# Fitting a nanobody to a barstar-domain protein

The binder covered a largely helical surface of a barstar (barnase inhibitor) domain-containing protein from Lactiplantibacillus. This surface mixed acidic side chains with aromatic and other nonpolar ones. All structures and outcomes described here came from computational prediction, and none was measured.

Target: MKKNTISYVDKVELVSLKERLNDLNYFVVTIPGKKICTFRQYLNFMGKKFKMPDYAGFAAYSDWMTDLSWIPNQKIAVIINEYGRFMNKKPKLKSLIMDSFEDDILPFWEKDVVQFMVGGKPRIFEVYIVK

Starting nanobody: DVQLVESGGGSVQAGGSLRLSCAASGKTYRLKKMGWFRQAPGKEREGVAAGGVASGSTYYADSVKGRFTVSLDNAENTVYLQMNSLKPEDTALYYCAALYWGPRDDGEGRTSIYWGQGTQVTVSS

A model of the two together, with the target as the first chain:
């Protein structure tokens, strides 16, 4: 059974969600969806927030999202605010980003990390979509 | 699909060295990580060393740190394992593995692990 999922959250619940994530010691990244319009903006934002050594392209971003060895937290959350405006003029790239969470990042931290990173431990990794 | 072909296995005396290589072919477009696993008779398969294709990160089992070095040649989609100071307990069938991710528009779009058929390493003393 999958534990790491993409979930929808109403805007009214956002404050209580953030308080709960903070209380549970999550590493939290909040994407300001209305301010992220291009793929370059997305990669730069995520690279800075996750403190990635290199984020010039999607390949580096993707590899680092399945490494995160410099982030000690066992629980990670990504919150996407204003999802309807998040890359709304670039639907194929928006889908690439979301497919990367669903098919790569989330399953990796749920189980694949044990097989592929020697001594790797699963992490809780949750993605929250806010309209 | 991706095909992985290992080479470089063989027999060597304790203290010796071997270099394994694994070339990936086929749909190598989205290889993320490549690495080496091993399984000795009567034991579970274990990870030995791995690296990130784009990042260059490397990861090692404690039992091989300082003795083994993994490296990647991205132009050739090839991963190497340099094994030095070999011990009898390193005797095993060594598998190459690759973690692949492709977007859904480009076929599957799921994370897949591809395995080679393995190359035998025998260390005698």
């Amino acid at each position: 059974m999958k534990k790491n999922t993409i979930s929808y959250v109403d805007k009214v619940e956002l404050v209580s969600l953030k308080e709960r994530l903070n209380d549970l010691n999550y590493f939290v990244v909040t994407i300001p969806g209305k301010k992220i319009c291009t793929f370059r903006q997305y990669l730069n934002f995520m690279g800075k927030k996750f403190k990635m050594p290199d984020y010039a392209g999607f390949a580096a971003y993707s590899d680092w999202m399945t490494d995160l060895s410099w982030i000690p937290n066992q629980k990670i959350a990504v919150i996407i605010n204003e999802y309807g405006r998040f890359m709304n003029k670039k639907p194929k790239l928006k889908s690439l980003i979301m497919d990367s969470f669903e098919d790569d990042i989330l399953p990796f931290w749920e189980k694949d990390v044990v097989q592929f990173m020697v001594g790797g431990k699963p992490r809780i990794f949750e993605v929250y979509i806010v309209k | 699909d991706v095909q992985l072909v290992e080479s470089g296995g063989g027999s060597v005396q304790a203290g010796g060295s071997l270099r394994l290589s694994c070339a990936a072919s086929g749909k190598t477009y989205r290889l993320k990580k490549m690495g080496w696993f091993r399984q000795a008779p009567g034991k579970e398969r274990e990870g030995v060393a791995a690296g990130g294709v784009a990042s260059g990160s490397t990861y090692y089992a404690d039992s091989v740190k300082g003795r083994f070095t993994v490296s990647l040649d991205n132009a050739e989609n090839t991963v190497y394992l340099q094994m030095n100071s070999l011990k009898p307990e390193d005797t095993a069938l060594y598998y190459c593995a690759a973690l692949y991710w492709g977007p859904r528009d480009d076929g599957e779009g799921r994370t897949s692990i591809y395995w080679g058929q393995g190359t035998q390493v025998t260390v005698s003393s």

Residues are numbered sequentially along each chain, without an antibody numbering scheme. Every mutation was made in the binder, and each mutant was compared with the template, meaning the best design up to that point.

## 1. Gly35Asp/Ser57Asn

With Gly35Asp/Ser57Asn, predicted affinity fell sharply. In the template, CDR1 Gly35 grazed the target's Phe116, and CDR2 Ser57 hydrogen-bonded to the target's Asp67. A carboxylate may have been unwelcome beside an aromatic ring, but the mutant could not be placed reliably, leaving the cause uncertain.

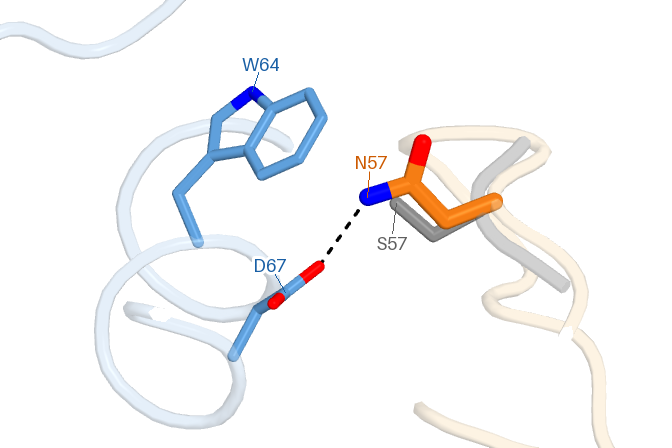
Ser57Asn near target Trp64 and Asp67, with the old side chain gray, the new one orange and target residues blue. These views use one predicted model apiece and draw its polar contacts as dashes; the description keeps to bonds found in a majority of the models.

## 2. Ser55Phe/Thr111Arg

With Ser55Phe/Thr111Arg in place, the binder was predicted to underperform the template. In CDR2, Phe55 lay against the target's Asp54, Ala60 and Trp64 but lost the serine's hydrogen bonds to target Asp63. In CDR3, Arg111 traded a hydrogen bond to the backbone of target Asp103 for contacts including salt bridges to target Asp104 and Asp112. These gains may not have repaid the lost hydrogen bonds.

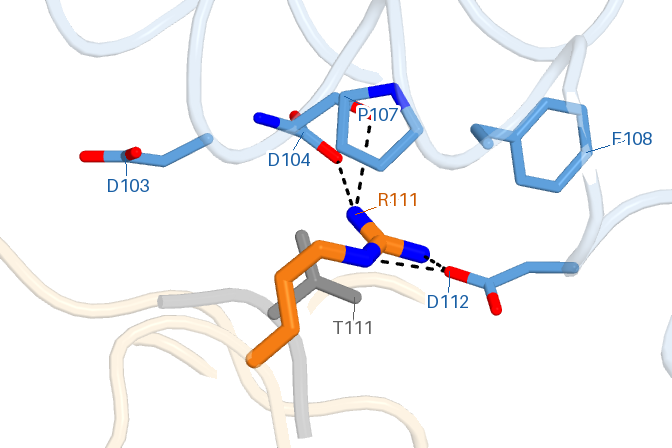
Thr111Arg near target Asp103, Asp104 and Asp112.

## 3. Val53Asn/Ser55Phe

Making Val53Asn/Ser55Phe sent predicted binding far down, and no dependable pose emerged. Both CDR2 positions had faced the target's Asp63, Val53 loosely and Ser55 through hydrogen bonds. Phe55 had still allowed a pose in mutant 2, which cast suspicion on Asn53 or on the combination.

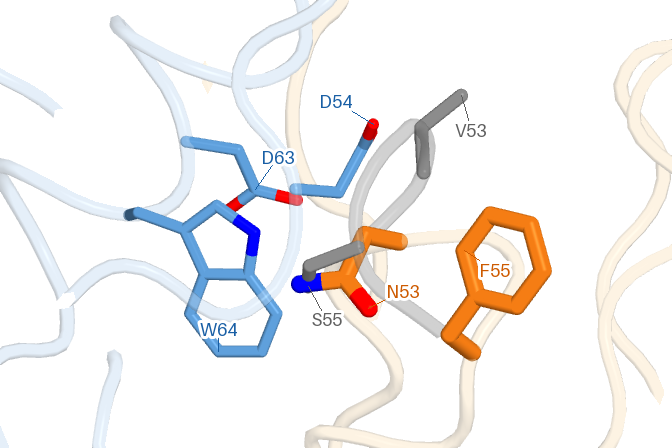
Val53Asn/Ser55Phe laid onto the template's pose, near target Asp54, Asp63 and Trp64.

## 4. Ser55Thr/Ser57Arg

Ser55Thr/Ser57Arg strengthened predicted binding. Thr55 kept a side-chain hydrogen bond to the target's Asp63 and added contact with target Ala60. Where Ser57 had only hydrogen-bonded to target Asp67, the longer arginine formed a salt bridge with it, hydrogen-bonded to target Ser69 and leaned on target Trp64. Either mutation could have helped, and this mutant became the template.

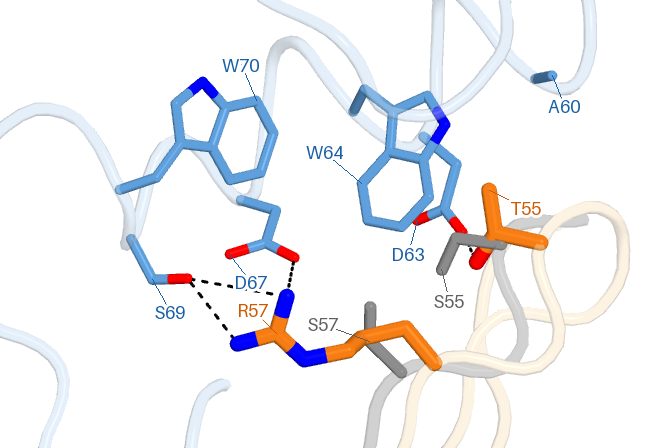
Ser55Thr/Ser57Arg near target Asp63, Trp64, Asp67 and Ser69.

## 5. Gly52Lys/Leu99Tyr

With Gly52Lys/Leu99Tyr, modelled affinity dropped steeply. CDR2 Gly52 had sat at the edge of the target's Asp63, and CDR3 Leu99 had rested on target Phe116. Both replacements were larger and may have crowded the interface, though there was no trustworthy pose to confirm it.

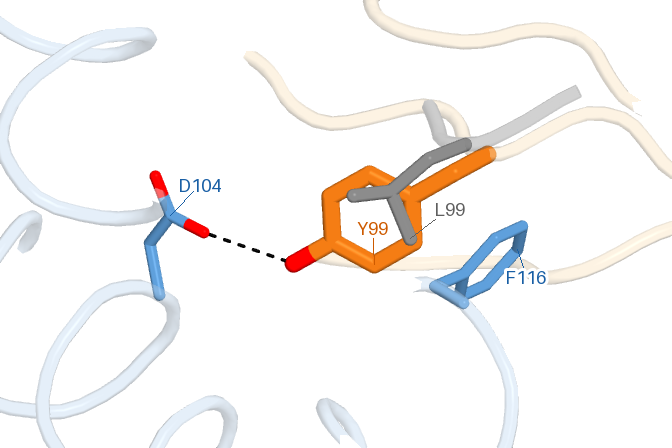
Leu99Tyr near target Asp104 and Phe116.

## 6. Lys33Gly/Gly109Ile

Carrying Lys33Gly/Gly109Ile, the binder fell far short of the template in prediction and had no reliable pose. CDR1 Lys33 had paired its charge with the target's Asp63 and touched target Thr66, Phe116 and Met117, while CDR3 Gly109 had no lasting contact. Removing the lysine was the likelier cause, although isoleucine could also have strained CDR3.

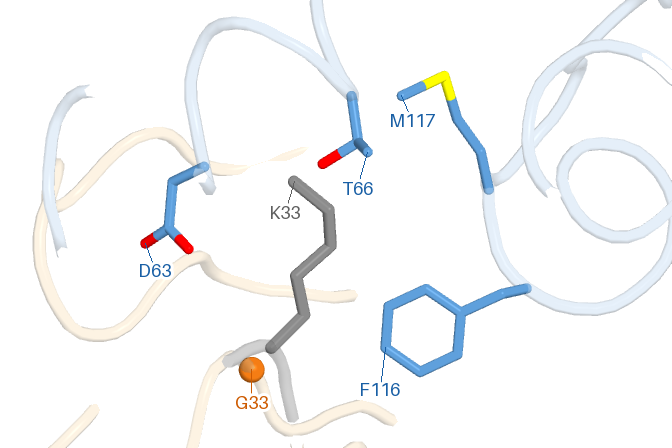
Lys33Gly near target Asp63, Thr66, Phe116 and Met117.

## 7. Val53Ala/Tyr59Phe

When Val53Ala/Tyr59Phe was made, predicted binding stayed about the same. In CDR2, Ala53 brushed the target's Asp63 just as valine had. Phe59 lost the tyrosine's hydrogen bond to target Asp67 but still lay against that residue and target Met117, suggesting that the ring mattered more than its hydroxyl. The template was kept.

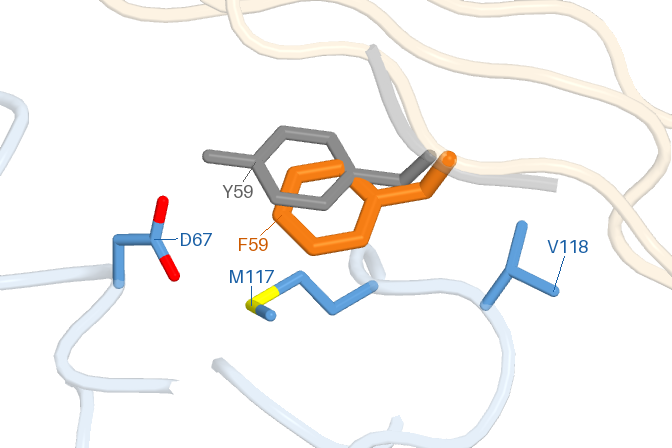
Tyr59Phe near target Asp67, Met117 and Val118.

## 8. Lys32Asn/Pro103Leu

The computed effect of Lys32Asn/Pro103Leu was stronger binding. In CDR1, Asn32 gave up the lysine's salt bridge to the target's Asp104 but kept hydrogen bonds to target Thr66 and the backbone of target Ser62. In CDR3, Pro103 had made no lasting contact in this template, whereas Leu103 reached target Phe58, Leu96 and Ser100. The binder's Trp101 shifted off that nonpolar patch and hydrogen-bonded to target Asp104. The rearrangement plausibly improved the fit, and both mutations were carried forward.

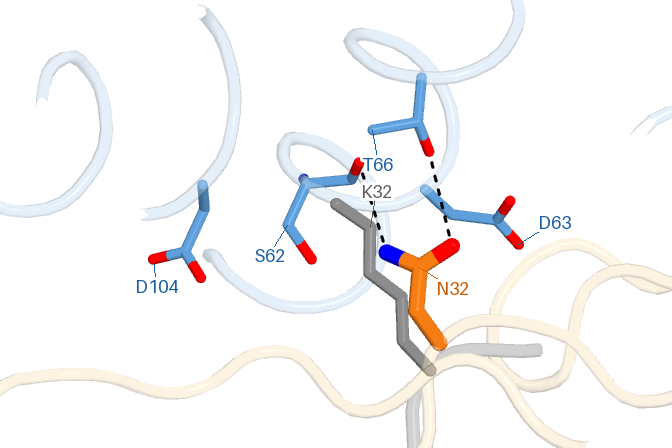
Lys32Asn near target Ser62, Thr66 and Asp104.

## 9. Arg30Gly/Trp101Phe/Thr111Ser

With Arg30Gly/Trp101Phe/Thr111Ser, predicted affinity rose. CDR1 position 30 had no steady contact before or after. Phe101 stayed against the target's Thr66 and Asp104 but lost the tryptophan's other contacts. Ser111 kept a backbone-to-backbone hydrogen bond with target Asp103 while letting go of target Asp104. The contacts did not explain the gain, but all three mutations entered the template.

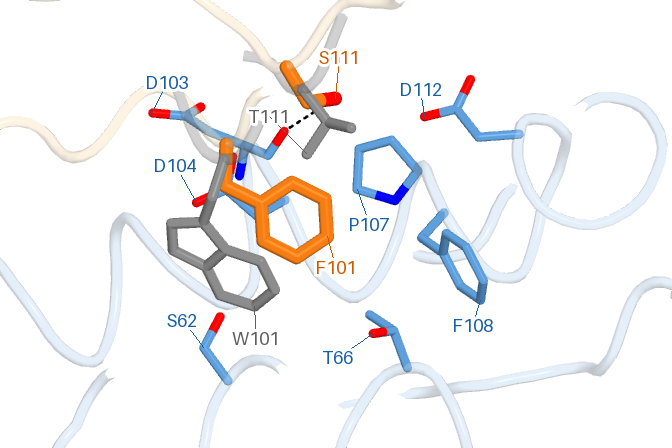
Trp101Phe/Thr111Ser near target Thr66, Asp103 and Asp104.

## 10. Asp106Leu

With Asp106Leu in place, the binder was predicted to outperform the template, and so replaced it. Neither side chain at this CDR3 position held a contact with the target. Nearby, the binder's Arg104 gained a salt bridge to target Glu102, and its Leu103 left target Phe58. The benefit was probably indirect, perhaps from reshaping the loop or removing a negative charge near an acidic surface.

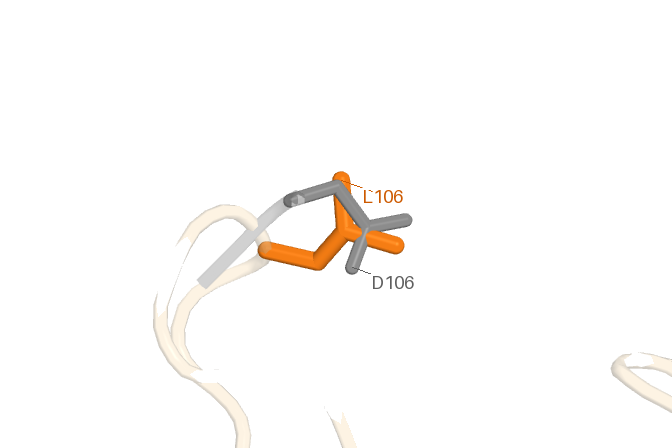
Asp106Leu, with no target residue close enough to be drawn.

## 11. Arg57Gly/Phe101Tyr

Introducing Arg57Gly/Phe101Tyr lowered predicted binding greatly. Gly57 kept none of the arginine's contacts with the target's Trp64, Asp67 and Ser69. Tyr101 still touched target Ser62 and Asp104 but lost target Thr66, and its hydroxyl found no steady partner there. Stripping the CDR2 side chain was a plausible cause, though the two effects were not separated.

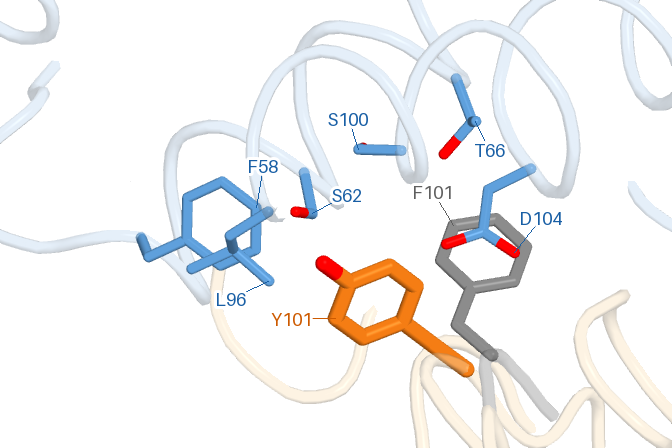
Phe101Tyr near target Ser62, Thr66 and Asp104.

## 12. Arg104Gly/Arg110Thr

Arg104Gly/Arg110Thr weakened modelled binding severely. The binder's Arg104 had formed salt bridges with the target's Asp99, Glu102 and Asp103, and glycine kept none of them. Thr110 lost the arginine's contact with target Pro107. Removing two positive charges from CDR3 beside an acidic helix probably outweighed the nonpolar contacts gained elsewhere in the loop.

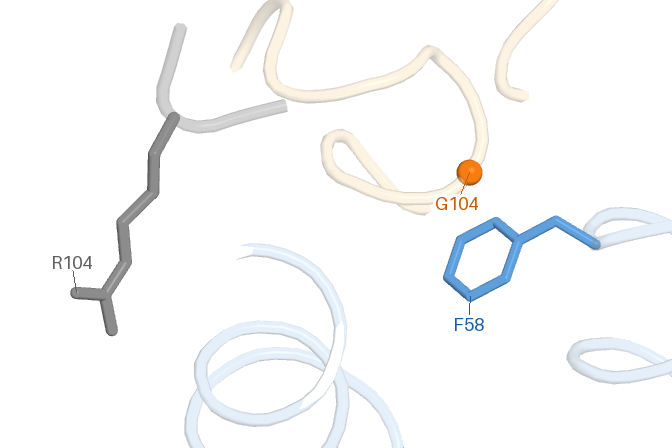
Arg104Gly, with the template laid onto the mutant's pose and target Phe58 drawn.

## 13. Leu99Tyr/Ser111Glu

With Leu99Tyr/Ser111Glu, the expected affinity fell. Tyr99 kept the leucine's contacts with the target's Phe108 and Phe116 and added a hydrogen bond to target Asp112, so tyrosine could fit here, whatever had happened in mutant 5. Glu111 lost all the serine's hydrogen bonds to target Asp103 and Asp112. Repulsion between carboxylates seemed the likelier problem.

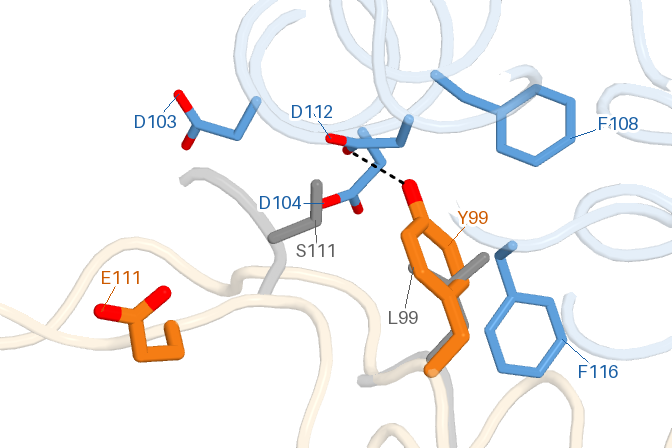
Leu99Tyr/Ser111Glu near target Asp103, Phe108, Asp112 and Phe116.

## 14. Thr55Asn/Arg57Gln

Given Thr55Asn/Arg57Gln, the binder surpassed the template in prediction and took its place. Asn55 kept a backbone hydrogen bond to the target's Asp63 but lost the side-chain one. Gln57 stayed against target Trp64 without the arginine's bonds to target Asp67 and Ser69. Meanwhile, the binder's Asn32 and Val53 backbone gained hydrogen bonds to target Asp63, as its Lys33 lost the salt bridge there. This reorganization may explain the gain, and a charge at position 57 appeared dispensable.

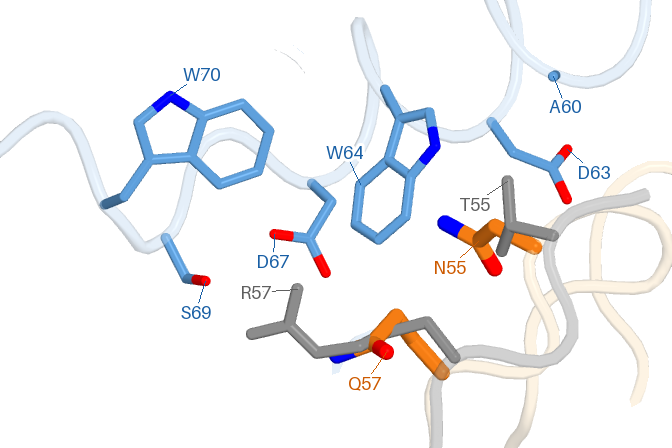
Thr55Asn/Arg57Gln near target Asp63, Trp64, Asp67 and Ser69.

## 15. Arg110Ala

Making Arg110Ala drove predicted binding far down. The binder's Arg110 had lain along the target's Pro107 and formed a salt bridge with target Glu110, despite the like charge of target Lys3 nearby. Alanine only skimmed target Asp103. This single mutation isolated the arginine's importance, which probably came from both its reach and its charge.

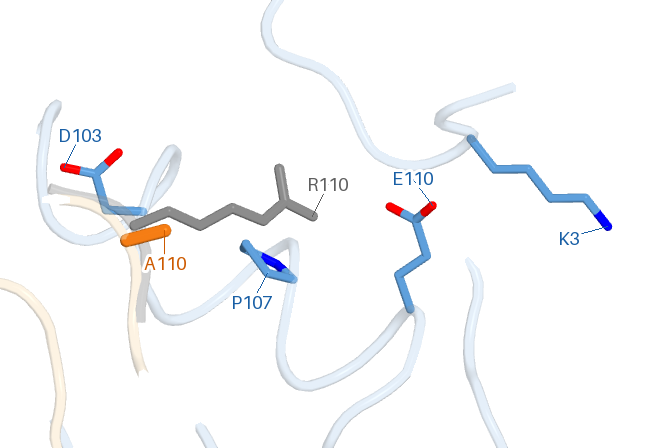
Arg110Ala near target Lys3, Pro107 and Glu110.

## 16. Asn32Leu/Asn55Ser/Gln57Asn

Asn32Leu/Asn55Ser/Gln57Asn weakened computed binding considerably. Leu32 replaced a hydrogen bond to the target's Asp63 with a nonpolar side chain against that carboxylate. Ser55 and Asn57 added hydrogen bonds to target Asp63 and Asp67 respectively, but the binder's Arg110 lost its salt bridge. Leucine looked the poorest chemical match, although Asn57 had also been present in the much weaker mutant 1.

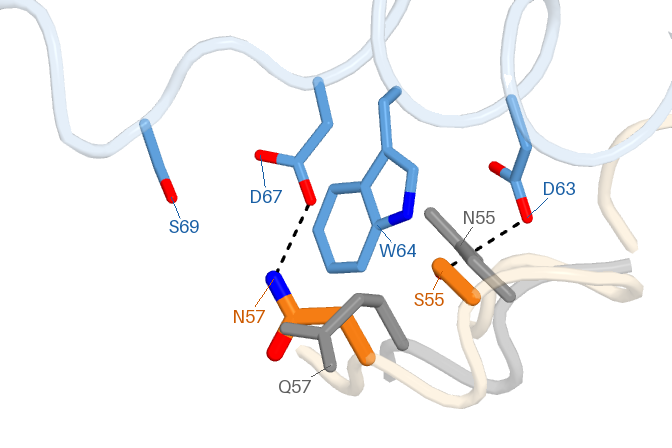
Asn55Ser/Gln57Asn near target Asp63, Trp64 and Asp67.

## The best design and what the target favors

Mutant 14 was the best overall, with a confidently modelled interface and far stronger predicted binding than the start. Relative to the start, it carried Arg30Gly/Lys32Asn/Ser55Asn/Ser57Gln/Trp101Phe/Pro103Leu/Asp106Leu/Thr111Ser.

Final nanobody: DVQLVESGGGSVQAGGSLRLSCAASGKTYGLNKMGWFRQAPGKEREGVAAGGVANGQTYYADSVKGRFTVSLDNAENTVYLQMNSLKPEDTALYYCAALYFGLRDLGEGRSSIYWGQGTQVTVSS

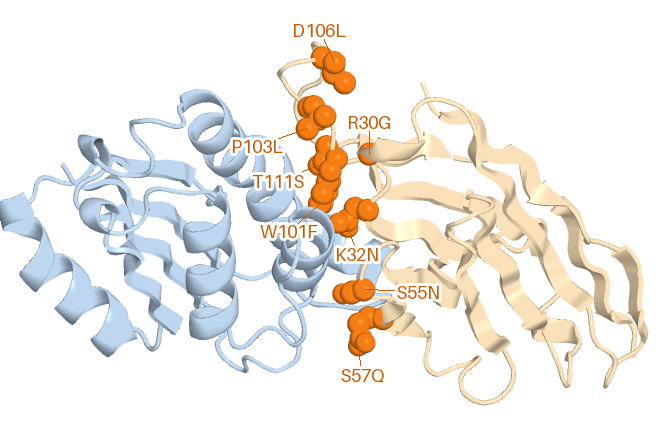
The final complex, with the target pale blue, the binder pale orange and side chains that differ from the start as orange spheres.

The predictions favored arginines at binder positions 104 and 110, facing the target's acidic helix, with the clearest evidence for 110. In the same loop they favored a small hydroxyl side chain at 111 and leucine over aspartate at 106.

Around the target's Asp63, they favored hydrogen bond donors: a polar residue at binder position 32 and the backbone of binder residues 53 to 55, with a compact polar side chain at 55. Binder position 57 did best with a long polar side chain against target Trp64.

The target's Phe108 and Phe116 were covered by the binder's Leu99 and Lys33, with its Phe37 also against the latter ring. Aromatic rings suited binder position 59, against target Met117, and position 101, against target Thr66.

The predictions argued against shortening the binder's Lys33, Arg104, Arg110 or residue 57 to glycine or alanine, enlarging its Gly35 or Gly52, placing bulky or acidic residues at 111, or putting nonpolar bulk at 32 or 55. Most of these warnings came from combined mutations, so they remain inferences.